# Fitting a minibinder to a charged site on an XRE family regulator

How does a small protein grip a surface made mostly of charged and polar side chains? Water already solvates such groups well, so a binder has to offer them something better. That is the problem posed by this site on an XRE family transcriptional regulator from Cyanophyceae, approached here with a 94-residue minibinder.

Target sequence: MNANDLKQDAPEITLESLIETSGKTQRELGIALGVTELTIRNWAKRRKIPRLDNAAALAAELGVSLKTLTRSLQIDVARVPDDTRYPSDD

Starting binder: SARLEFLALKKQGKKVAAASSPKIKKKLKVLDKHLDVFYNYAIAGDTKKAKAAAKKTEKAIDAVADVAPAEGDDSIDLQVYLDKILTFGNDLLQ

This is the structural model for those sequences.
Amino acid sequence: MNANDLKQDAPEITLESLIETSGKTQRELGIALGVTELTIRNWAKRRKIPRLDNAAALAAELGVSLKTLTRSLQIDVARVPDDTRYPSDD
Amino acid sequence: SARLEFLALKKQGKKVAAASSPKIKKKLKVLDKHLDVFYNYAIAGDTKKAKAAAKKTEKAIDAVADVAPAEGDDSIDLQVYLDKILTFGNDLLQ
Repeated sequence: MNANDLKQDAPEITLESLIETSGKTQRELGIALGVTELTIRNWAKRRKIPRLDNAAALAAELGVSLKTLTRSLQIDVARVPDDTRYPSDD
Repeated sequence: SARLEFLALKKQGKKVAAASSPKIKKKLKVLDKHLDVFYNYAIAGDTKKAKAAAKKTEKAIDAVADVAPAEGDDSIDLQVYLDKILTFGNDLLQ
């Protein structure tokens, strides 16, 4: 029901591609998140993985879901369910 | 000025290289060479060649950054130096 179709149909996404699609430079993202440009580059080149707080801020800045951002870091999220037990306030 | 920032980068690079393992030293030497080429084209106003040299400089930064953690050279001083080169390159090409 889940996962397999998404995995096979989805093109590979990378943080580099998300940054390019966003129209923002790595320098601009560094300023927005309060990290160095090199820090952004290290994430984009998959040398380092952002801590969760930075990942959330990065996803927001790029205009993508945290799930999409996590996929762009080459972390398999196909088995992560949509959670209905803990809805957003409002 | 651009010249003063460049000279500061050269001085900082020597300090970082002196503190680095032989493998990182070798990669920093390549980076330093590309930084020189980039700077010379940029101040000469050769935007096309400066952009090409900037890409090679970025690749040389990546070559250092790819191996620095495994060599135990992922120091704050090294990270600061690499970041300053990226920022300098972006600023000078503006």

All structures and binding outcomes here are computed predictions, not laboratory measurements.

The target presents Arg27, Glu37, Leu38, Arg41, Asn42 and Lys45 on helices, and Thr36, Arg47 and Lys48 on loops. The binder meets them mainly with helices 3 and 4. Every swap is made in the binder, and each variant is compared with the template, the best design up to that point.

## N90D

Q: What happens when Asn90, on helix 4, becomes aspartate?

A: Predicted affinity is higher. Asn90 hydrogen-bonds to the target's Glu37, whereas Asp90 rests against the target's Arg27. Attraction to the arginine may outweigh both the nearby negative charge of Glu37 and the loss of binder Gln79's contacts with target Leu38 and Asn42. This variant becomes the template.

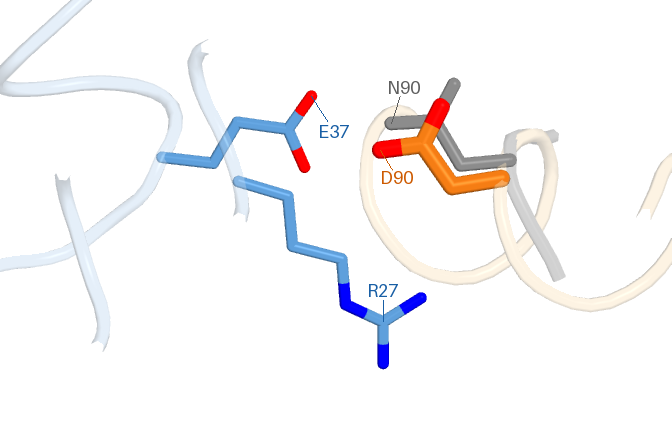
N90D beside target Arg27 and Glu37, with the old side chain gray, the new one orange and target residues blue. Only one of the repeated predictions is pictured each time, with dashes for its possible hydrogen bonds; the discussion ignores those that don't recur across predictions.

## E58R and D90L

Q: How does the binder fare with arginine at 58, on helix 3, and leucine at 90?

A: Predicted affinity is far lower. Glu58 only grazes the target's Arg41 in the template, while Arg58 presses a like charge against it. Leu90 still touches target Arg27 but offers no opposite charge. Binder Asp62 also loses its salt bridge to target Lys45, though Gln79 regains its contacts. Either swap could be responsible, and neither is kept.

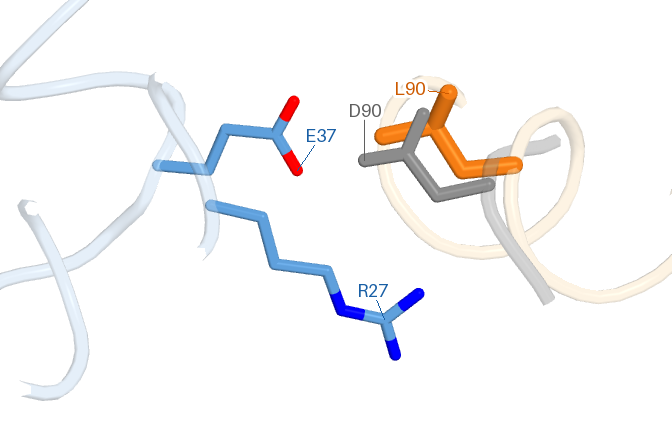
D90L with target Arg27 and Glu37.

## A65L and L86F

Q: What comes of enlarging Ala65 on helix 3 and Leu86 on helix 4?

A: The pair gives far lower predicted affinity. Leu65 adds target Leu38 to alanine's contact with Arg47, and Phe86 keeps leucine's target neighbours Glu37, Leu38 and Arg41. However, binder Leu82 leaves Leu38, and binder Asp83 loses its hydrogen bonds to the backbone of Glu37 and Leu38. The added bulk may wedge helix 4 out of place. The template stands.

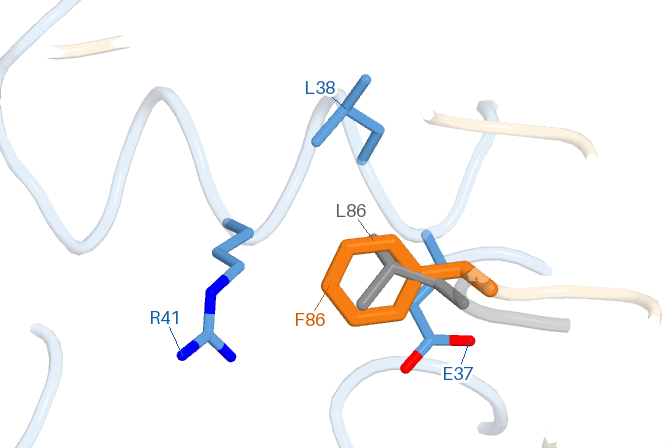
L86F with target Glu37, Leu38 and Arg41.

## L86R

Q: What does arginine do in place of Leu86?

A: Predicted affinity is far lower, and the binder has no reliable placement on the target. Leu86 lies against the target's Glu37, Leu38 and Arg41. Arginine might in principle pair with Glu37, but it probably brings charge onto a nonpolar contact and too near Arg41. Leucine stays.

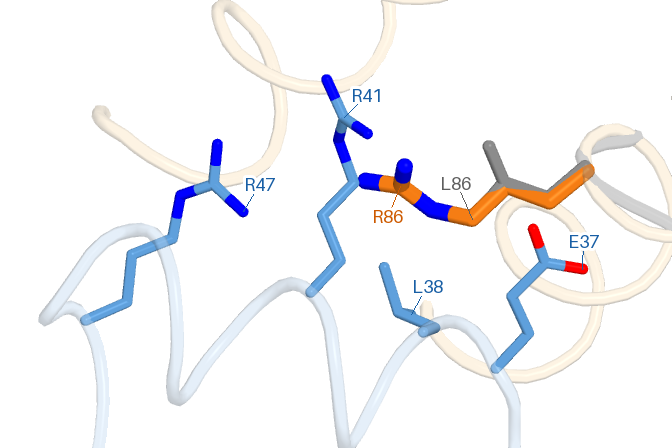
L86R, laid onto the template's pose, with target Glu37, Leu38, Arg41 and Arg47.

## D62S and L86A

Q: What if Asp62, on helix 3, shrinks to serine and Leu86 to alanine?

A: This variant has far lower predicted affinity and no dependable docked structure. In the template, Asp62 forms salt bridges with the target's Arg41, Lys45 and Arg47. Serine removes that charge, while alanine removes most of the side chain covering target Leu38. The two effects cannot be separated, and both swaps are dropped.

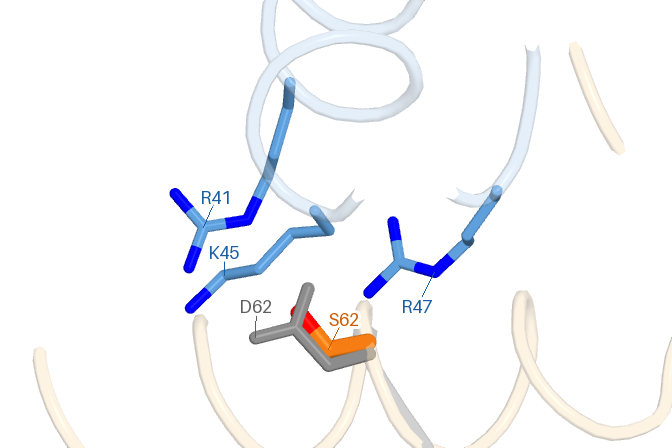
D62S, laid onto the template's pose, with target Arg41, Lys45 and Arg47.

## E58W and D62W

Q: How do tryptophans at 58 and 62 compare with the two acids?

A: Predicted affinity is far lower, with the binding geometry left uncertain. Glu58 has little contact to lose, but Asp62 sits amid the target's basic cluster. Tryptophan can stack against arginine, yet it cannot balance the charge, and these large rings may not fit. The template is unchanged.

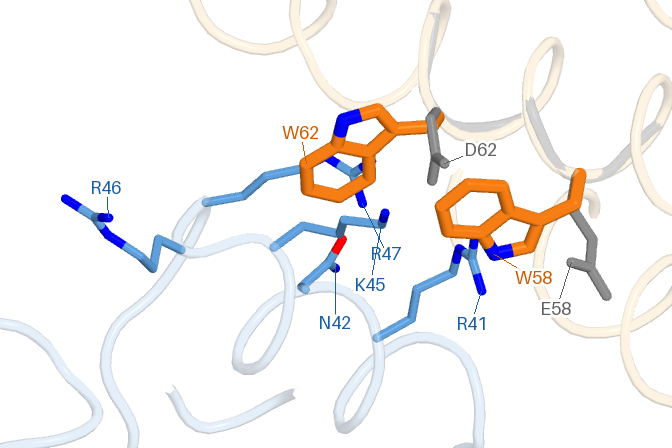
D62W and E58W, laid onto the template's pose, with target Arg41, Asn42, Lys45, Arg46 and Arg47.

## E58A and T87S

Q: What follows from trimming Glu58 to alanine and Thr87, on helix 4, to serine?

A: Together they give higher predicted affinity. Before and after, position 58 just brushes the target's Arg41, and position 87 its Arg27 and Glu37, so the contacts do not explain the gain. Alanine's preference for helices or a little extra room at 87 might contribute, but neither swap is tested alone. Both enter the template.

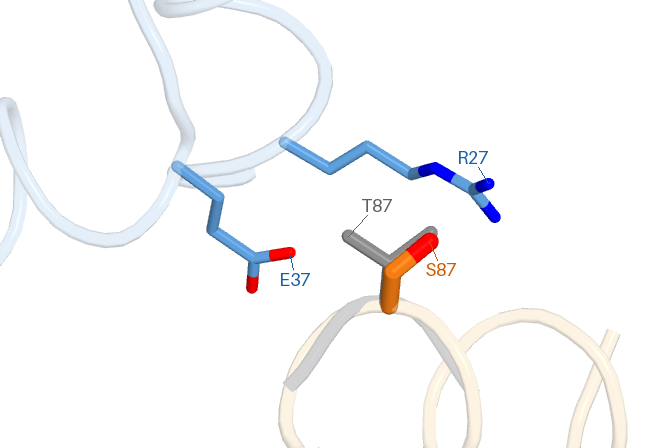
T87S with target Arg27 and Glu37.

## D90Y

Q: How does tyrosine serve at position 90?

A: Predicted affinity is lower. Tyr90 still lies against the target's Arg27 and removes the like charge near Glu37, and binder Gln79 recovers its contacts. But binder Asp83 loses its hydrogen bond to the Glu37 backbone. Touching Arg27 appears to be worth less without a complementary charge, so Asp90 remains.

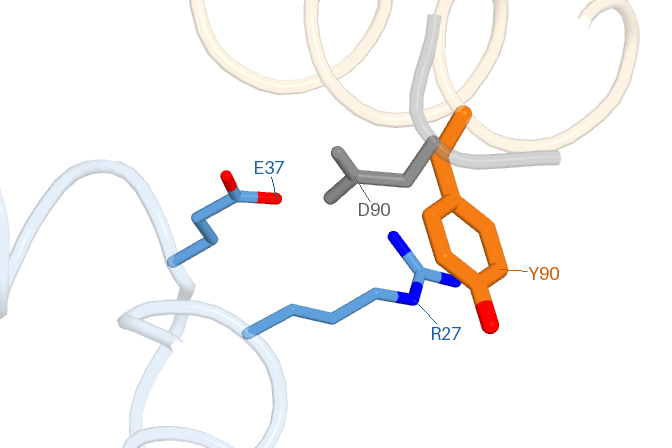
D90Y with target Arg27 and Glu37.

## L86W

Q: What is the effect of tryptophan at 86?

A: Predicted affinity is far lower. Trp86 keeps leucine's contacts with target Glu37 and Leu38, reaches Arg41 and hydrogen-bonds to Glu37. Binder Ile61 and Asp83 also gain contacts, with target Leu38 and Thr36 respectively. Yet Asp62 loses target Lys45, Leu82 loses Leu38, and Asp83 loses its bond to the Glu37 backbone. The ring seems to make its new contacts by disturbing more valuable ones, and it is discarded.

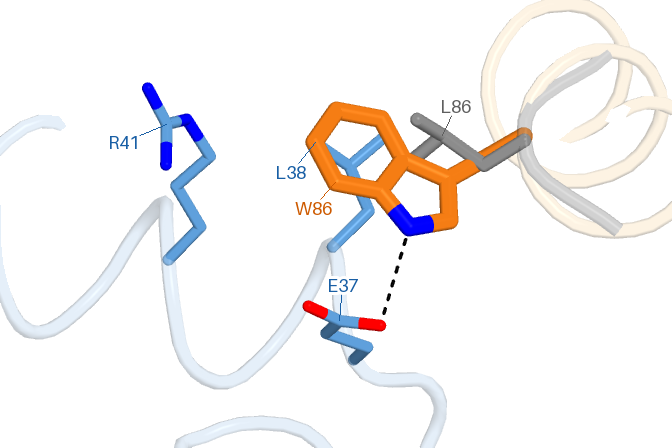
L86W with target Glu37, Leu38 and Arg41, the old binder laid onto the new pose.

## D62W and Q94E

Q: What results from tryptophan at 62 with glutamate at the binder's C-terminus?

A: The result is far lower predicted affinity, and no trustworthy pose. Gln94 only skims the target's Arg27, whereas Asp62 pairs with Arg41, Lys45 and Arg47. Losing the aspartate is the likelier cause, although this variant does not isolate it. Neither swap carries forward.

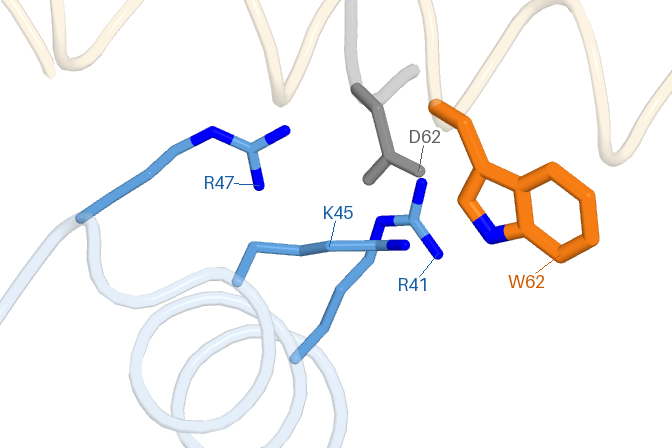
D62W with target Arg41, Lys45 and Arg47.

## D83G

Q: What happens when Asp83, on helix 4, becomes glycine?

A: Predicted affinity is far lower. Asp83 nestles against the target's Thr36 and Leu38 and hydrogen-bonds to the backbone of Glu37 and Leu38. Glycine retains only a faint touch on Leu38, and binder Leu82 loses its contact there too. The swap probably removes an anchor and may also loosen the helix. Asp83 is retained.

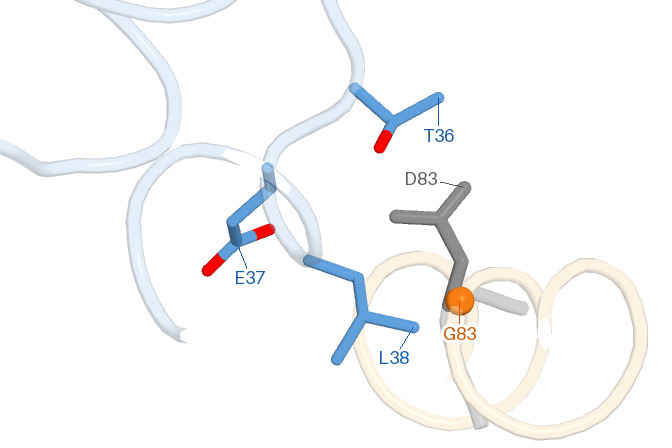
D83G with target Thr36, Glu37 and Leu38.

## S87I

Q: How does isoleucine compare with serine at 87?

A: Isoleucine gives far lower predicted affinity. Both residues make only glancing contact with the target's Arg27 and Glu37, so the contacts offer no explanation. A larger nonpolar group may be awkward beside these charges. The template keeps serine.

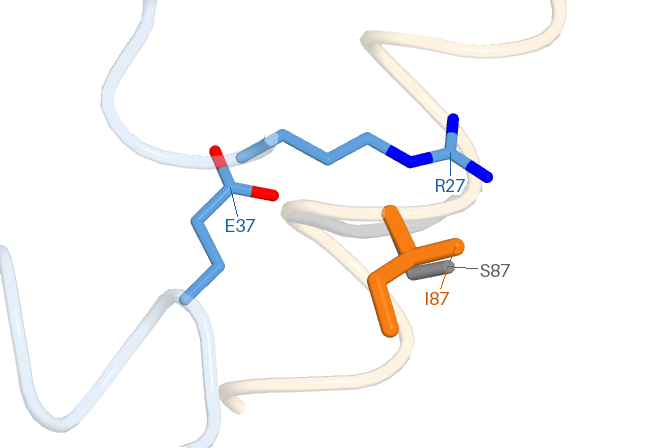
S87I with target Arg27 and Glu37.

## A58T and D91E

Q: What do threonine at 58 and glutamate at 91, on helix 4, bring?

A: Predicted affinity is lower. Thr58, like alanine, hardly meets the target's Arg41. Asp91 forms a salt bridge with target Arg27, but the longer Glu91 only grazes it. Binder Asp62 also loses target Lys45, while Gln79's contacts return. The lost ion pairs are a plausible cause, though the swaps are not tested separately. Both are set aside.

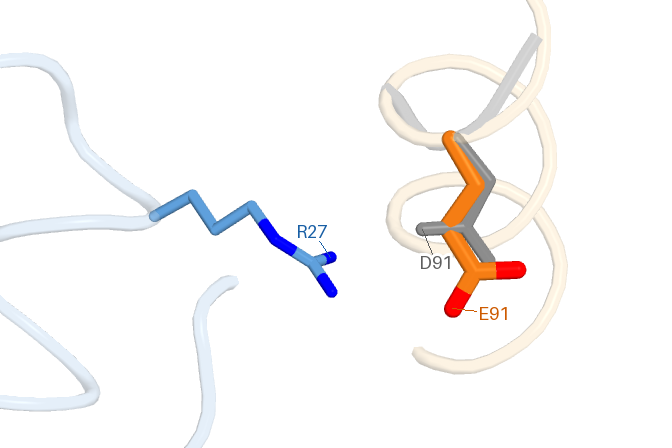
D91E with target Arg27.

## D62E

Q: What does lengthening Asp62 to glutamate do?

A: Predicted affinity is far lower, and the complex is no longer modelled with confidence. The charge is the same, with only a methylene added. This suggests that pairing with the target's Arg41, Lys45 and Arg47 depends on exactly where the carboxylate sits. Aspartate stays.

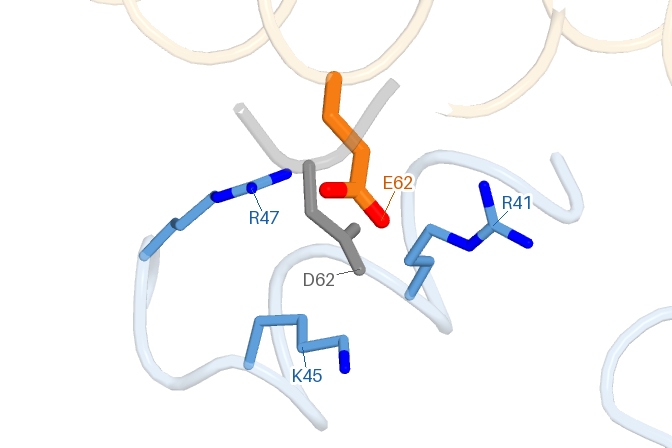
D62E with target Arg41, Lys45 and Arg47.

## D66F and L86A

Q: How does phenylalanine at 66, on helix 3, fare with alanine at 86?

A: The combination has far lower predicted affinity and no well-defined placement. It removes the acid that pairs with the target's Arg47, along with the leucine that covers Glu37 and Leu38. L86A could account for the drop by itself, so the value of Asp66 remains uncertain. The template holds.

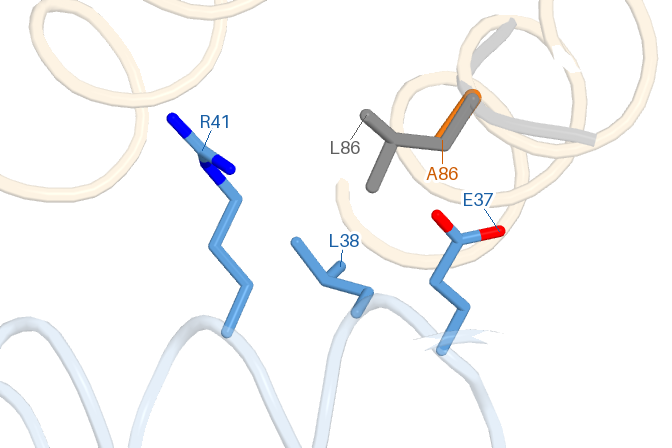
L86A, laid onto the template's pose, with target Glu37, Leu38 and Arg41.

## L86D

Q: What if position 86 carries an aspartate?

A: Predicted affinity is far lower, again without a reliable pose. Aspartate resembles leucine in shape, but would put a negative charge against the target's Leu38 and beside Glu37. With arginine and tryptophan also faring poorly, this spot appears to need both nonpolar character and moderate size. Leu86 remains.

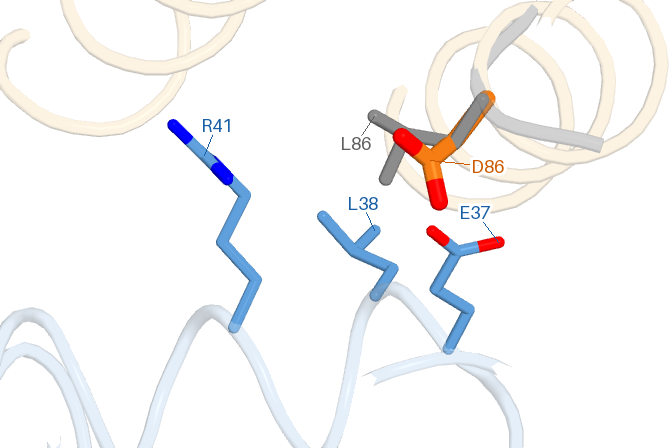
L86D, laid onto the template's pose, with target Glu37, Leu38 and Arg41.

## D91Y

Q: What is the effect of exchanging Asp91 for tyrosine?

A: The swap gives lower predicted affinity. The salt bridge to the target's Arg27 disappears, and Tyr91 finds no lasting contact in its place. As a lone swap, this supports the idea that the ion pair contributes. Asp91 is kept.

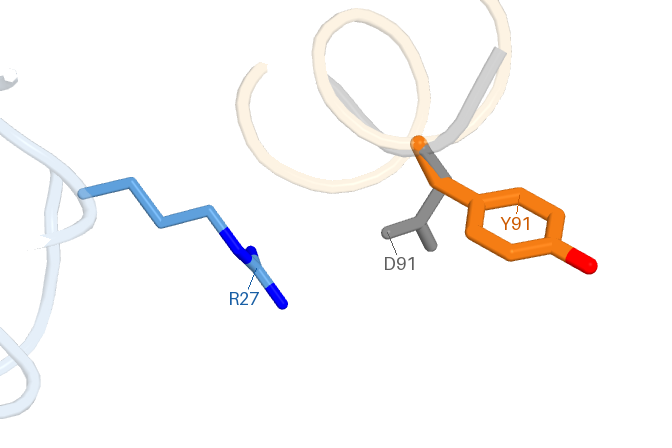
D91Y with target Arg27.

## P69L

Q: What happens when Pro69, on helix 3, becomes leucine?

A: Predicted affinity is higher. Proline makes no consistent contact with the target, while Leu69 lies against Arg47. An arginine has a nonpolar stem as well as a charged tip, so leucine may add packing without displacing the acids already paired with it. Removing proline could also steady the helix. This variant is the new template.

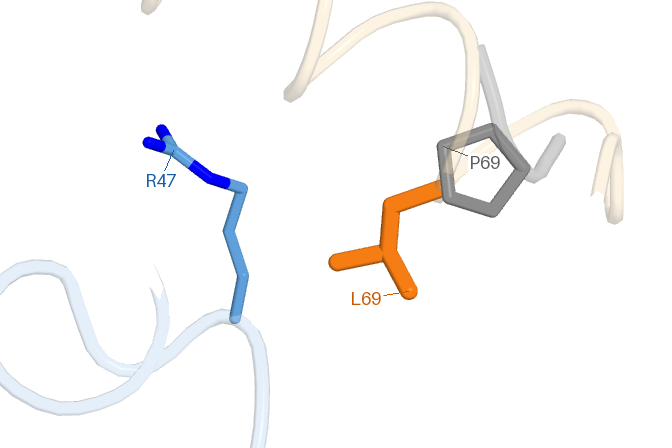
P69L with target Arg47.

## D83Q

Q: How does glutamine compare with aspartate at 83?

A: Predicted affinity is lower. Gln83 preserves the packing on target Thr36 and Leu38 and the hydrogen bonds to the backbone of Glu37 and Leu38, so the contacts alone do not explain the drop. A short, charged acceptor may bond more strongly to backbone NH groups than a flexible, neutral amide. Asp83 stays.

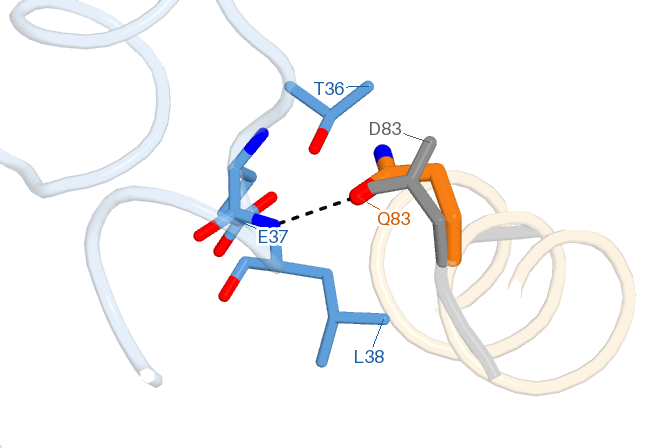
D83Q with target Thr36, Glu37 and Leu38.

## The resulting design

The best design carries E58A, P69L, T87S and N90D. Its predicted affinity is far higher than that of the starting binder, and its interface is modelled with confidence.

Final binder: SARLEFLALKKQGKKVAAASSPKIKKKLKVLDKHLDVFYNYAIAGDTKKAKAAAKKTAKAIDAVADVALAEGDDSIDLQVYLDKILSFGDDLLQ

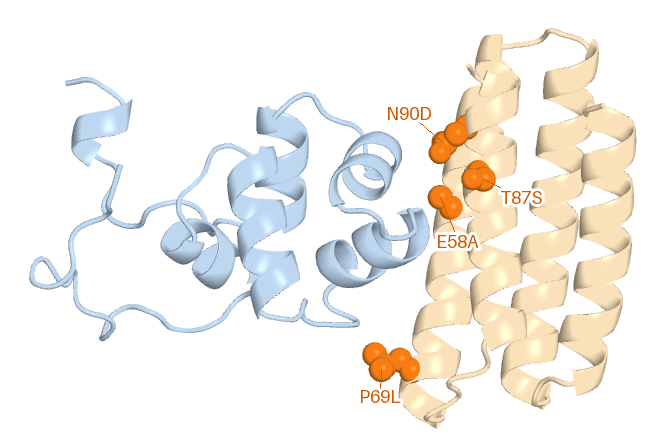
The final complex, with the target pale blue, the binder pale orange and side chains that differ from the start as orange spheres.

## What this target wants from a binder

The predictions favor precisely placed acids around a small nonpolar contact. On helix 3, the binder's Asp62 meets the target's Arg41, Lys45 and Arg47, and even glutamate is a poor substitute. Asp66 also pairs with Arg47, while Ala65 and Leu69 pack against it.

On helix 4, the binder's Leu82 and Leu86 cover target Leu38, and Asp83 grips the backbone of Glu37 and Leu38. Asp90 and Asp91 face target Arg27, where the predictions prefer them to tyrosine. Small residues appear suitable at the binder's marginal positions 58 and 87, though the evidence at 58 comes only from paired swaps.

The predictions argue against charge or large rings at 86, glycine at 83, isoleucine at 87, and replacing the interface aspartates. Added contact is favored at 69, where the existing interactions survive it, and disfavored where it comes at their expense.